# Reshaping a nanobody against a Corynebacterium helix-turn-helix protein

The starting design was a 113-residue nanobody modelled against a helix-turn-helix domain-containing protein from Corynebacterium.

Target: MTDLLTEEELAQELRRSRRTVQRWRLQGKELPCHMKVGNSIFYRRDDVDTWFDEQVKKFREIKYAD

Starting nanobody: QVQLVESGGGLVQPGRSLRLSCAASGYDADFLIMAWYRQAPGKQRELVASILLDILTNYADSVKGRFTISRDNGKNTVYLQMNSLKPEDTAVYYCNVPEDNYWGQGTQVTVSS

The two are predicted to dock like this:
């Protein structure tokens, strides 16, 4: 089973504009793995979920500098 | 290139409120995680609050229930609403982007009788 998201759909989940997500991708920022099919960009649901869990983990690791 | 600029600091009496703003300037100034730190004289910089996107927040125990971090979706601005201020909240408050280690110049908050 393949659940695919467009870049617009990913942006909606992040509460960001598509332009922001596109810009992050072009800058090489850490995003979910994507697939390029022709000129279109897609993200697998599983990759998005794994990526988000990793961001939450990093977020919780931002702690007090000693 | 990104520049973080804090504003909204000042001198206030105990029990009063301030709202700090941090504006990220630059074309690519929309970050996943933004944070507020503070540093009192002679002390280490400490995390005050952090926010992932506009979804998850975290707070230092000393400020829970009094401070609220929030974010202006799509405007690259993060806020710190500081209520019920105490003298021990006196510090320079810094905006920070942990992912890229960007820091602002700081804004002074002084809570004094």
């Amino acid at each position: 089973m393949t659940d695919l998201l467009t870049e617009e759909e990913l942006a909606q989940e992040l509460r960001r504009s598509r332009r922001t997500v596109q810009r992050w991708r072009l800058q090489g920022k850490e995003l979910p793995c994507h697939m390029k099919v022709g000129n279109s960009i897609f993200y697998r649901r599983d990759d998005v979920d794994t990526w988000f869990d990793e961001q939450v983990k990093k977020f919780r690791e931002i702690k007090y500098a000693d | 290139q990104v520049q973080l600029v804090e504003s909204g600091g000042g001198l206030v009496q105990p029990g009063r409120s301030l709202r700090l703003s941090c504006a990220a300037s630059g074309y690519d100034a929309d970050f996943l995680i933004m944070a507020w730190y503070r540093q009192a004289p002679g002390k280490q910089r400490e995390l005050v609050a952090s926010i992932l996107l506009d979804i998850l927040t975290n707070y230092a125990d000393s400020v829970k229930g009094r401070f609220t971090i929030s974010r202006d979706n799509g405007k690259n601005t993060v806020y710190l609403q500081m209520n019920s201020l105490k003298p021990e909240d006196t510090a320079v408050y810094y905006c920070n982007v942990p992912e890229d280690n960007y820091w602002g110049q700081g804004t002074q908050v002084t809570v004094s009788s």

With both chains numbered sequentially, the nanobody's CDR1 lay against target Arg16, Arg23 and Trp24. CDR2 covered target Val56 and Phe59, while CDR3 and framework Leu47 met the target's tail around Ile62.

All structures and binding effects here were computed, not measured. Each variant was built on and compared with the best design so far, called the template.

## S50E and L52D

Relative to the template, S50E and L52D made the predicted interaction much weaker. Both CDR2 residues had rested on target Phe59, with Leu52 also against Val56. No reliable pose emerged, perhaps because this nonpolar surface could not accommodate the added charge.

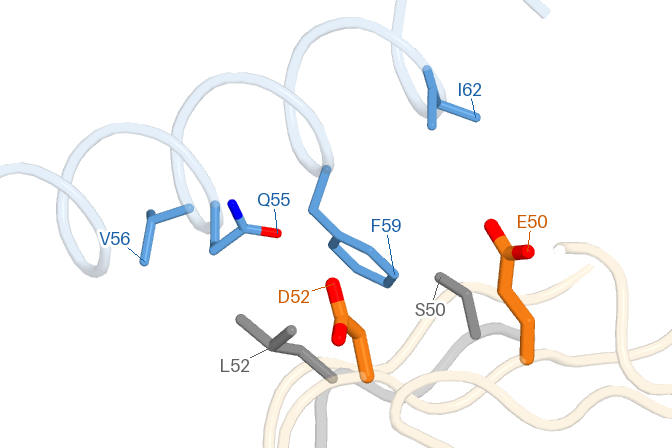
L52D and S50E near target Val56 and Phe59, with old side chains gray, new ones orange and target residues blue. Each close-up shows one of several predicted models, with close polar atoms joined by dashes; the text goes by what most predictions agree on, which may be fewer bonds.

## P98L

Carrying P98L, the binder formed a weaker predicted interaction than the template. Like proline, leucine at this CDR3 position touched target Ile62. However, binder Ile33 lost that same partner, and binder Asn73 lost its hydrogen bond to target Arg16.

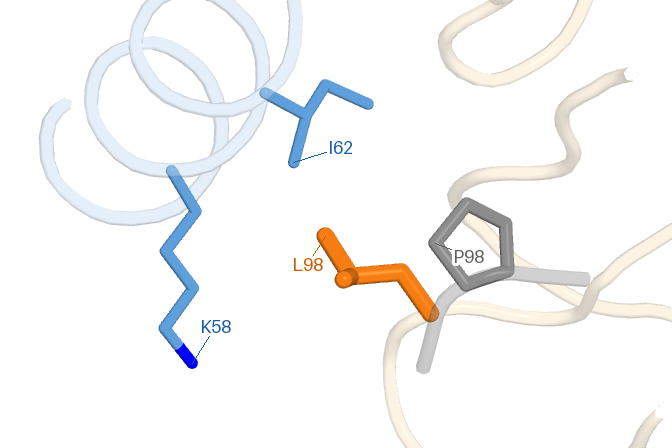
P98L beside target Lys58 and Ile62.

## Y27H and Y59A

Under Y27H and Y59A, predicted affinity hardly moved. In CDR1, Tyr27 had leaned on target Arg23, which histidine only grazed. In CDR2, alanine gave up a marginal contact with target Tyr64. Neither binder tyrosine appeared essential.

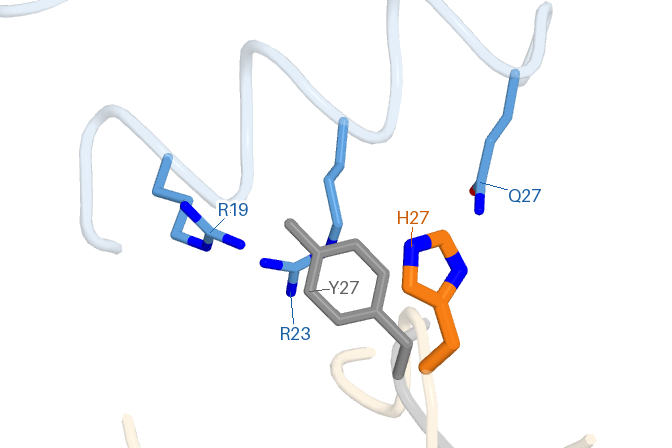
Y27H near target Arg23 and Gln27.

## Y27G and S50D

Y27G and S50D weakened the modelled interaction sharply. They removed the binder's ring from target Arg23 and introduced an acid where serine had met target Phe59. The pose was uncertain, but since histidine had been tolerated at 27, suspicion leaned toward the acid.

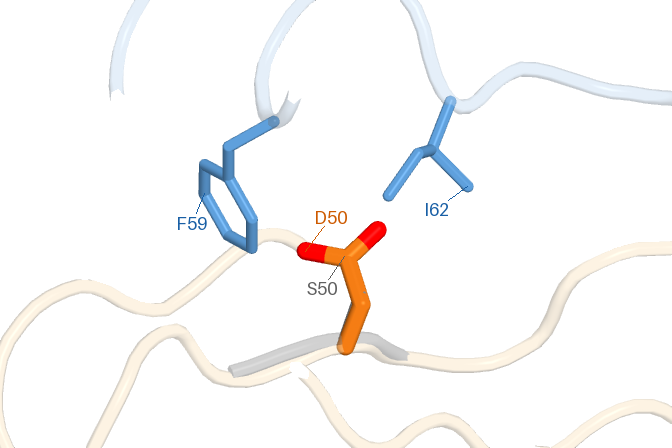
S50D near target Phe59 and Ile62, with the variant superimposed on the template's pose.

## L52A, L53Y and P98A

With L52A, L53Y and P98A, predicted binding fell far below the template's. The alanines shortened side chains that had touched target Val56, Phe59 and Ile62, while tyrosine added bulk where Leu53 had brushed target Leu14, Arg16 and Phe52. Without a trustworthy pose, the cause stayed unresolved.

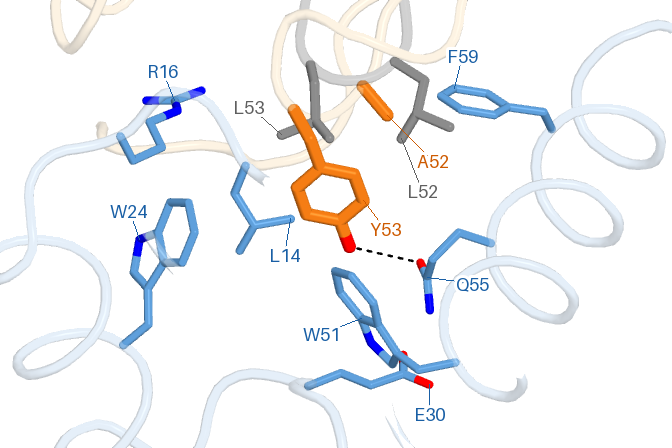
L53Y and L52A among target Leu14, Arg16, Trp51 and Phe59.

## N58R

Under N58R, computed affinity stayed about level. The CDR2 arginine kept asparagine's contact with target Phe59 and added hydrogen bonds to target Tyr64 and the Arg60 backbone. Binder Asp100 lost its salt bridge to target Lys29, possibly offsetting these gains.

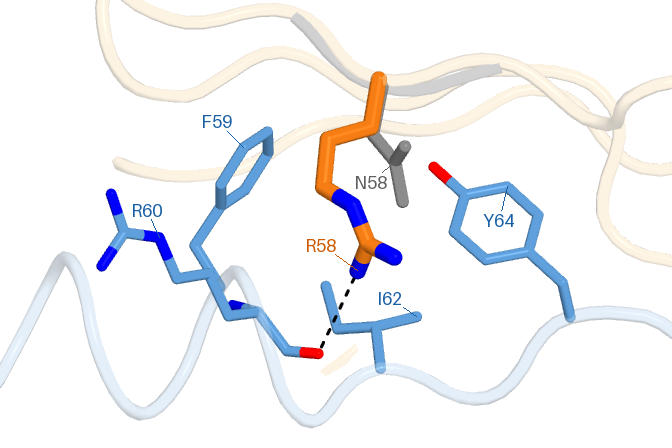
N58R alongside target Phe59, Arg60 and Tyr64.

## I33V and P98L

I33V and P98L left the predicted interaction essentially unchanged. In CDR1, valine kept target Phe59 but let go of Ile62, which binder Leu98 touched. Binder Ser50 and Asn58 gained hydrogen bonds to target Tyr64. Valine apparently compensated for the cost of P98L alone.

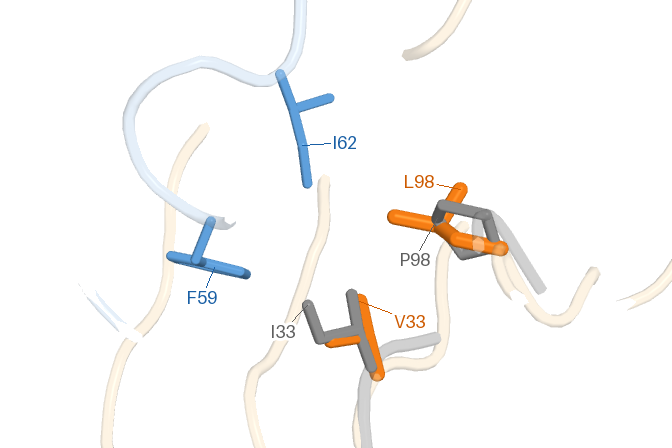
I33V and P98L beside target Phe59 and Ile62.

## L32Y and E99D

Carrying L32Y and E99D, the binder was predicted to bind more strongly, and this variant became the template. In CDR1, Leu32 had touched target Trp24 and Trp51. Tyrosine kept both, reached target Lys29, Glu30 and Gln55, and hydrogen-bonded to the Glu30 backbone. In CDR3, Asp99 grazed target Lys58, where glutamate had made no lasting contact. The ring's reach offered the likelier explanation, though neither substitution was tested alone.

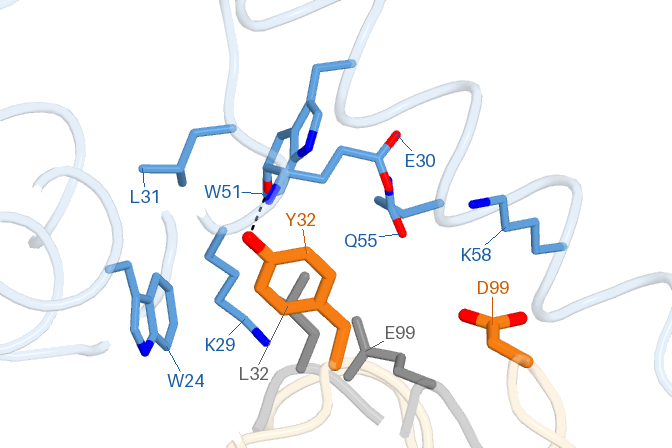
L32Y and E99D with target Trp24, Glu30, Trp51 and Lys58.

## Y32N and D54Y

Under Y32N and D54Y, predicted affinity dropped steeply. Asparagine kept none of Tyr32's contacts, including those with the target's tryptophans. In CDR2, Tyr54 still hydrogen-bonded to target Arg16 but could not replace aspartate's salt bridge. Either loss could have mattered.

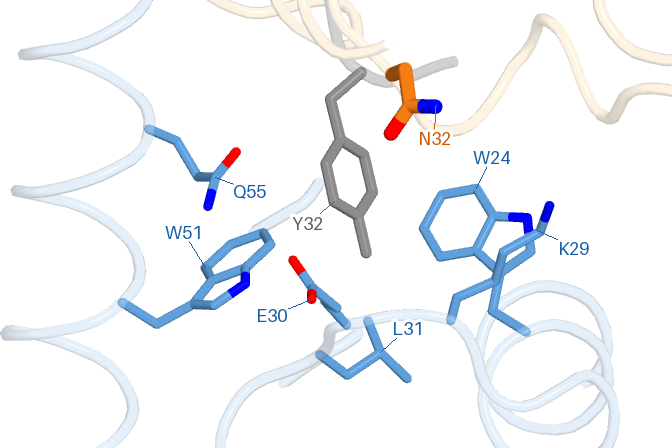
Y32N near target Trp24, Glu30 and Trp51.

## L53W

L53W made the predicted interaction weaker. Leucine had sat against target Leu14 and Arg16, whereas tryptophan left Arg16 for Trp51, Phe52 and Gln55. Binder Tyr32 lost target Trp24 and its hydrogen bond to Glu30, suggesting that the bulky CDR2 ring had crowded CDR1.

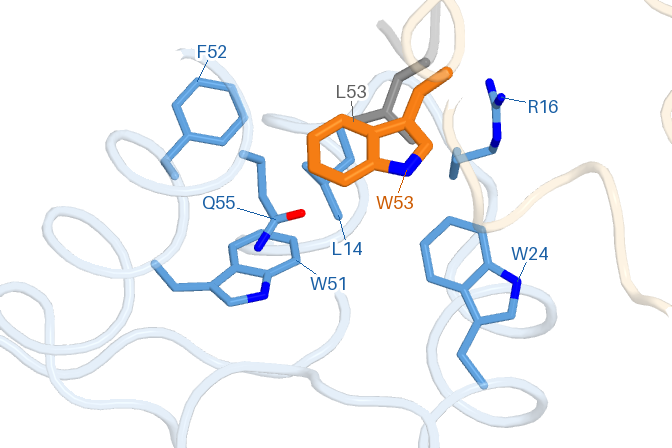
L53W among target Leu14, Trp51, Phe52 and Gln55.

## D30L

With D30L, the binder's modelled grip was weaker than the template's. This CDR1 aspartate had formed a salt bridge with target Arg23 and hydrogen bonds with Trp24 and Lys29. Leucine merely rested against target Thr20 and Trp24, apparently a poor trade for those polar links.

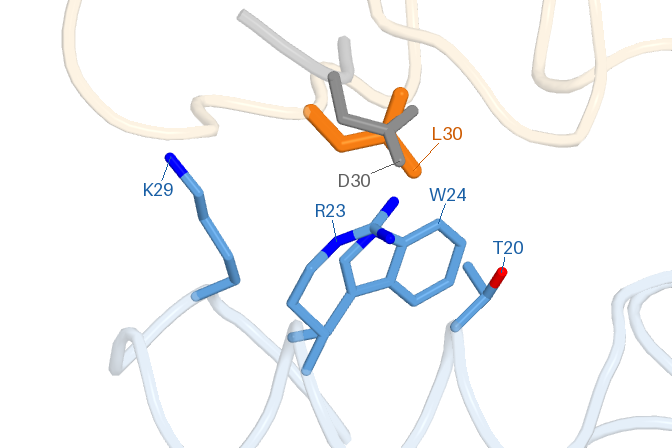
D30L near target Thr20, Arg23 and Trp24.

## N58R with Tyr32 and Asp99 in place

Under N58R, predicted affinity now rose, and the substitution joined the template. Arginine again kept target Phe59 and reached the Arg60 backbone. Framework Tyr37, Arg45 and Leu47 also gained hydrogen bonds to the backbone of target Lys63, Asp66 and Tyr64, respectively. This closer hold on the tail may explain why a previously neutral substitution helped.

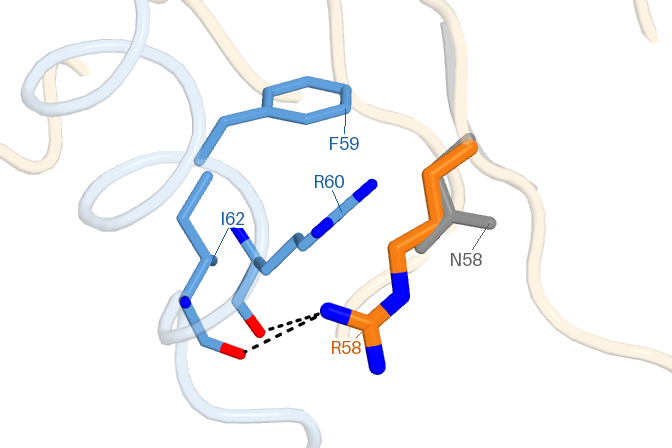
N58R beside target Phe59, Arg60 and Ile62.

## L56P

L56P weakened the predicted interaction greatly. Leu56 had covered target Val56 and Phe59, and no dependable pose was found with proline. Its constrained backbone may have distorted CDR2 while also removing leucine's nonpolar reach.

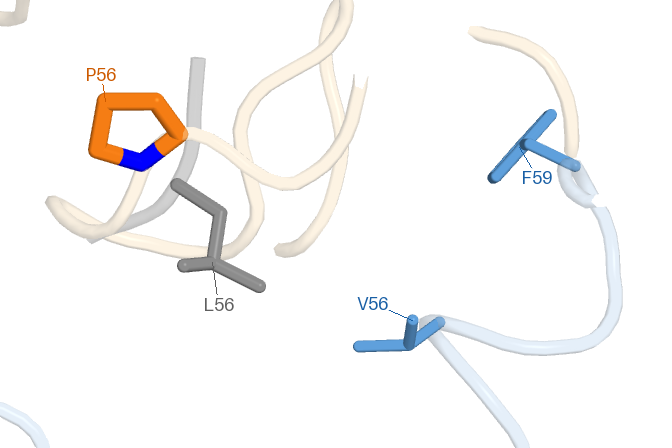
L56P near target Val56 and Phe59.

## D54Y

Carrying D54Y alone, the binder fell far short of the template in predicted binding. Tyrosine touched target Leu14 and hydrogen-bonded to Arg15, but the salt bridge to Arg16 vanished. Binder Leu53 and Ile55 also lost target Leu14. This arginine-bearing loop seemed to favor a small acid.

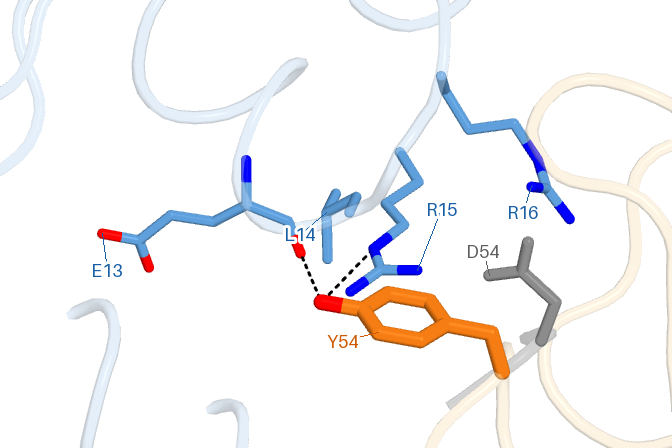
D54Y beside target Leu14, Arg15 and Arg16.

## Y32H and D99Q

Under Y32H and D99Q, computed affinity declined sharply. Histidine retained both target tryptophans and the Glu30 backbone bond, but lost tyrosine's packing against Lys29, Glu30 and Gln55. Glutamine, like aspartate, only skimmed target Lys58. Binder Asp30 also lost hydrogen bonds, so the smaller ring, the missing charge or both may have unsettled the interface.

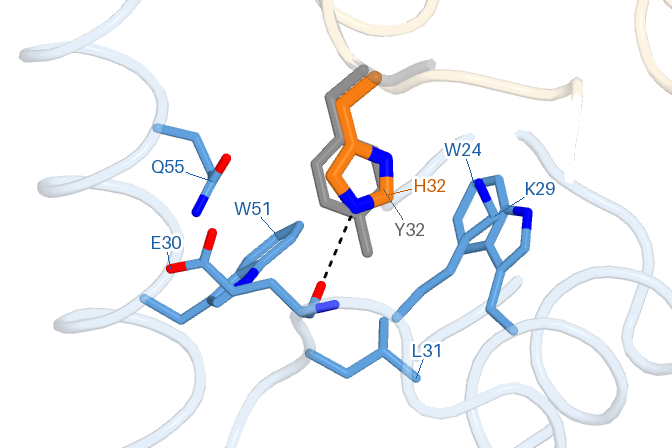
Y32H near target Trp24, Glu30 and Trp51.

## Y27I, F31Y and I55L

Y27I, F31Y and I55L strengthened the predicted interaction, and all three entered the template. In CDR1, Phe31 had scarcely reached target Lys29. Tyr31 lay against Trp24 and Lys29, taking over from binder Tyr32, and hydrogen-bonded to the target's Glu30 backbone.

Ile27 gave up tyrosine's contact with target Gln27, while binder Asp28 gained bonds to target Gln27 and Arg23. In CDR2, Leu55 kept target Arg15 and Phe52 but lost Leu14. The CDR1 rearrangement plausibly helped, though no single substitution could be credited.

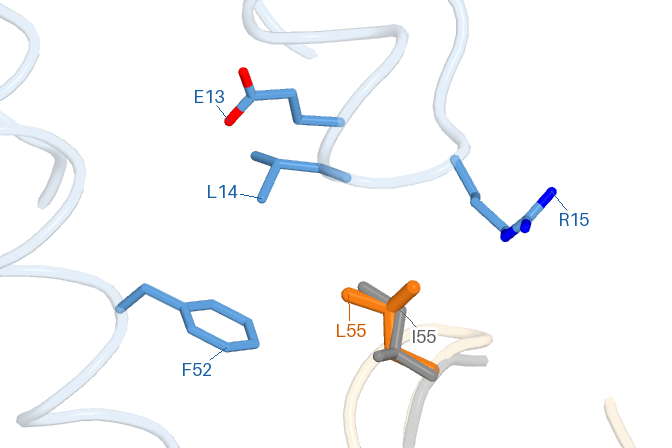
I55L beside target Leu14, Arg15 and Phe52.

## L53F, L56E and D99L

With L53F, L56E and D99L, predicted binding was weaker than the template's. Phe53 added contacts with target Trp24 and Trp51. Glu56 gained a salt bridge to target Arg60 but lost Val56, and Leu99 replaced aspartate's salt bridge to target Lys58, present in this template, with simple packing. The losses apparently outweighed the gains.

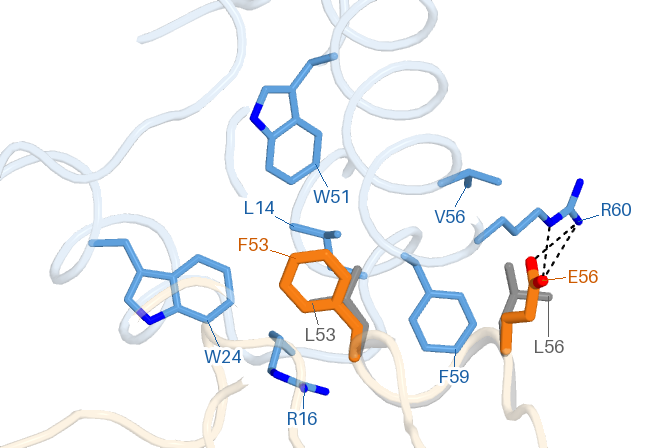
L53F and L56E with target Trp24, Trp51, Val56 and Arg60.

## L52N

Under L52N, predicted affinity plunged. Leucine had spanned target Gln55, Val56 and Phe59, while asparagine held only Phe59. Even without a charge, a polar side chain seemed ill suited to this helix face.

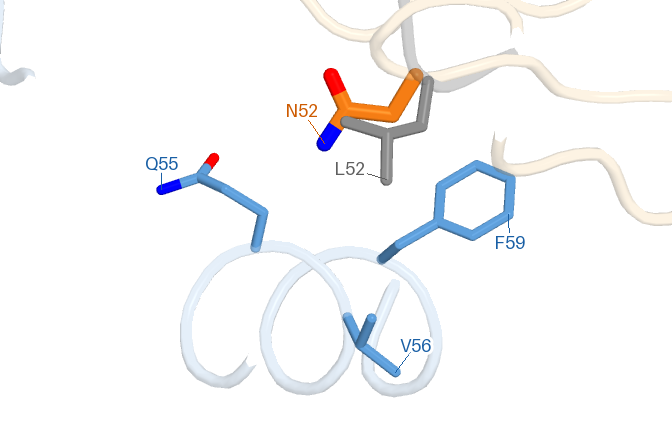
L52N against target Gln55, Val56 and Phe59.

## What this target wants from a binder

The best design carried Y27I, F31Y, L32Y, I55L, N58R and E99D. It was predicted to bind far better than the starting nanobody, with a confidently modelled interface.

Final nanobody: QVQLVESGGGLVQPGRSLRLSCAASGIDADYYIMAWYRQAPGKQRELVASILLDLLTRYADSVKGRFTISRDNGKNTVYLQMNSLKPEDTAVYYCNVPDDNYWGQGTQVTVSS

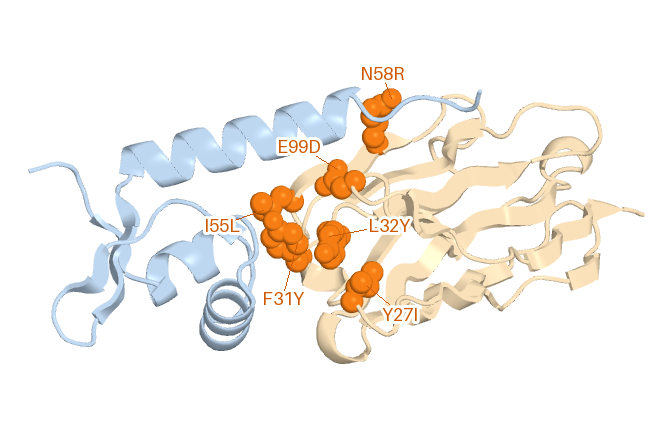
The final complex, with the target pale blue, the binder pale orange and substituted side chains as orange spheres.

The predictions favored nonpolar cover for target Val56 and Phe59, supplied by binder Leu52 and Leu56 beside a small, neutral Ser50. Around that patch they favored acids facing basic residues: binder Asp54 at target Arg16, Asp28 and Asp30 at Arg23, and, less certainly, Asp99 at Lys58.

Tyrosine suited the surface around target Trp24 and Glu30, first at binder position 32 and then at 31. Tyr32 remained in the final design but was no longer among its main contacts. Binder Arg58 helped only on the later template, where the framework also bonded to the target's tail.

The predictions argued against polar or shortened side chains at binder position 52, acids at 50, large rings at 53, proline at 56 and hydrophobic or aromatic replacements for Asp30 and Asp54. The evidence was firmest for substitutions tested alone: L52N, L53W, L56P, D30L and D54Y.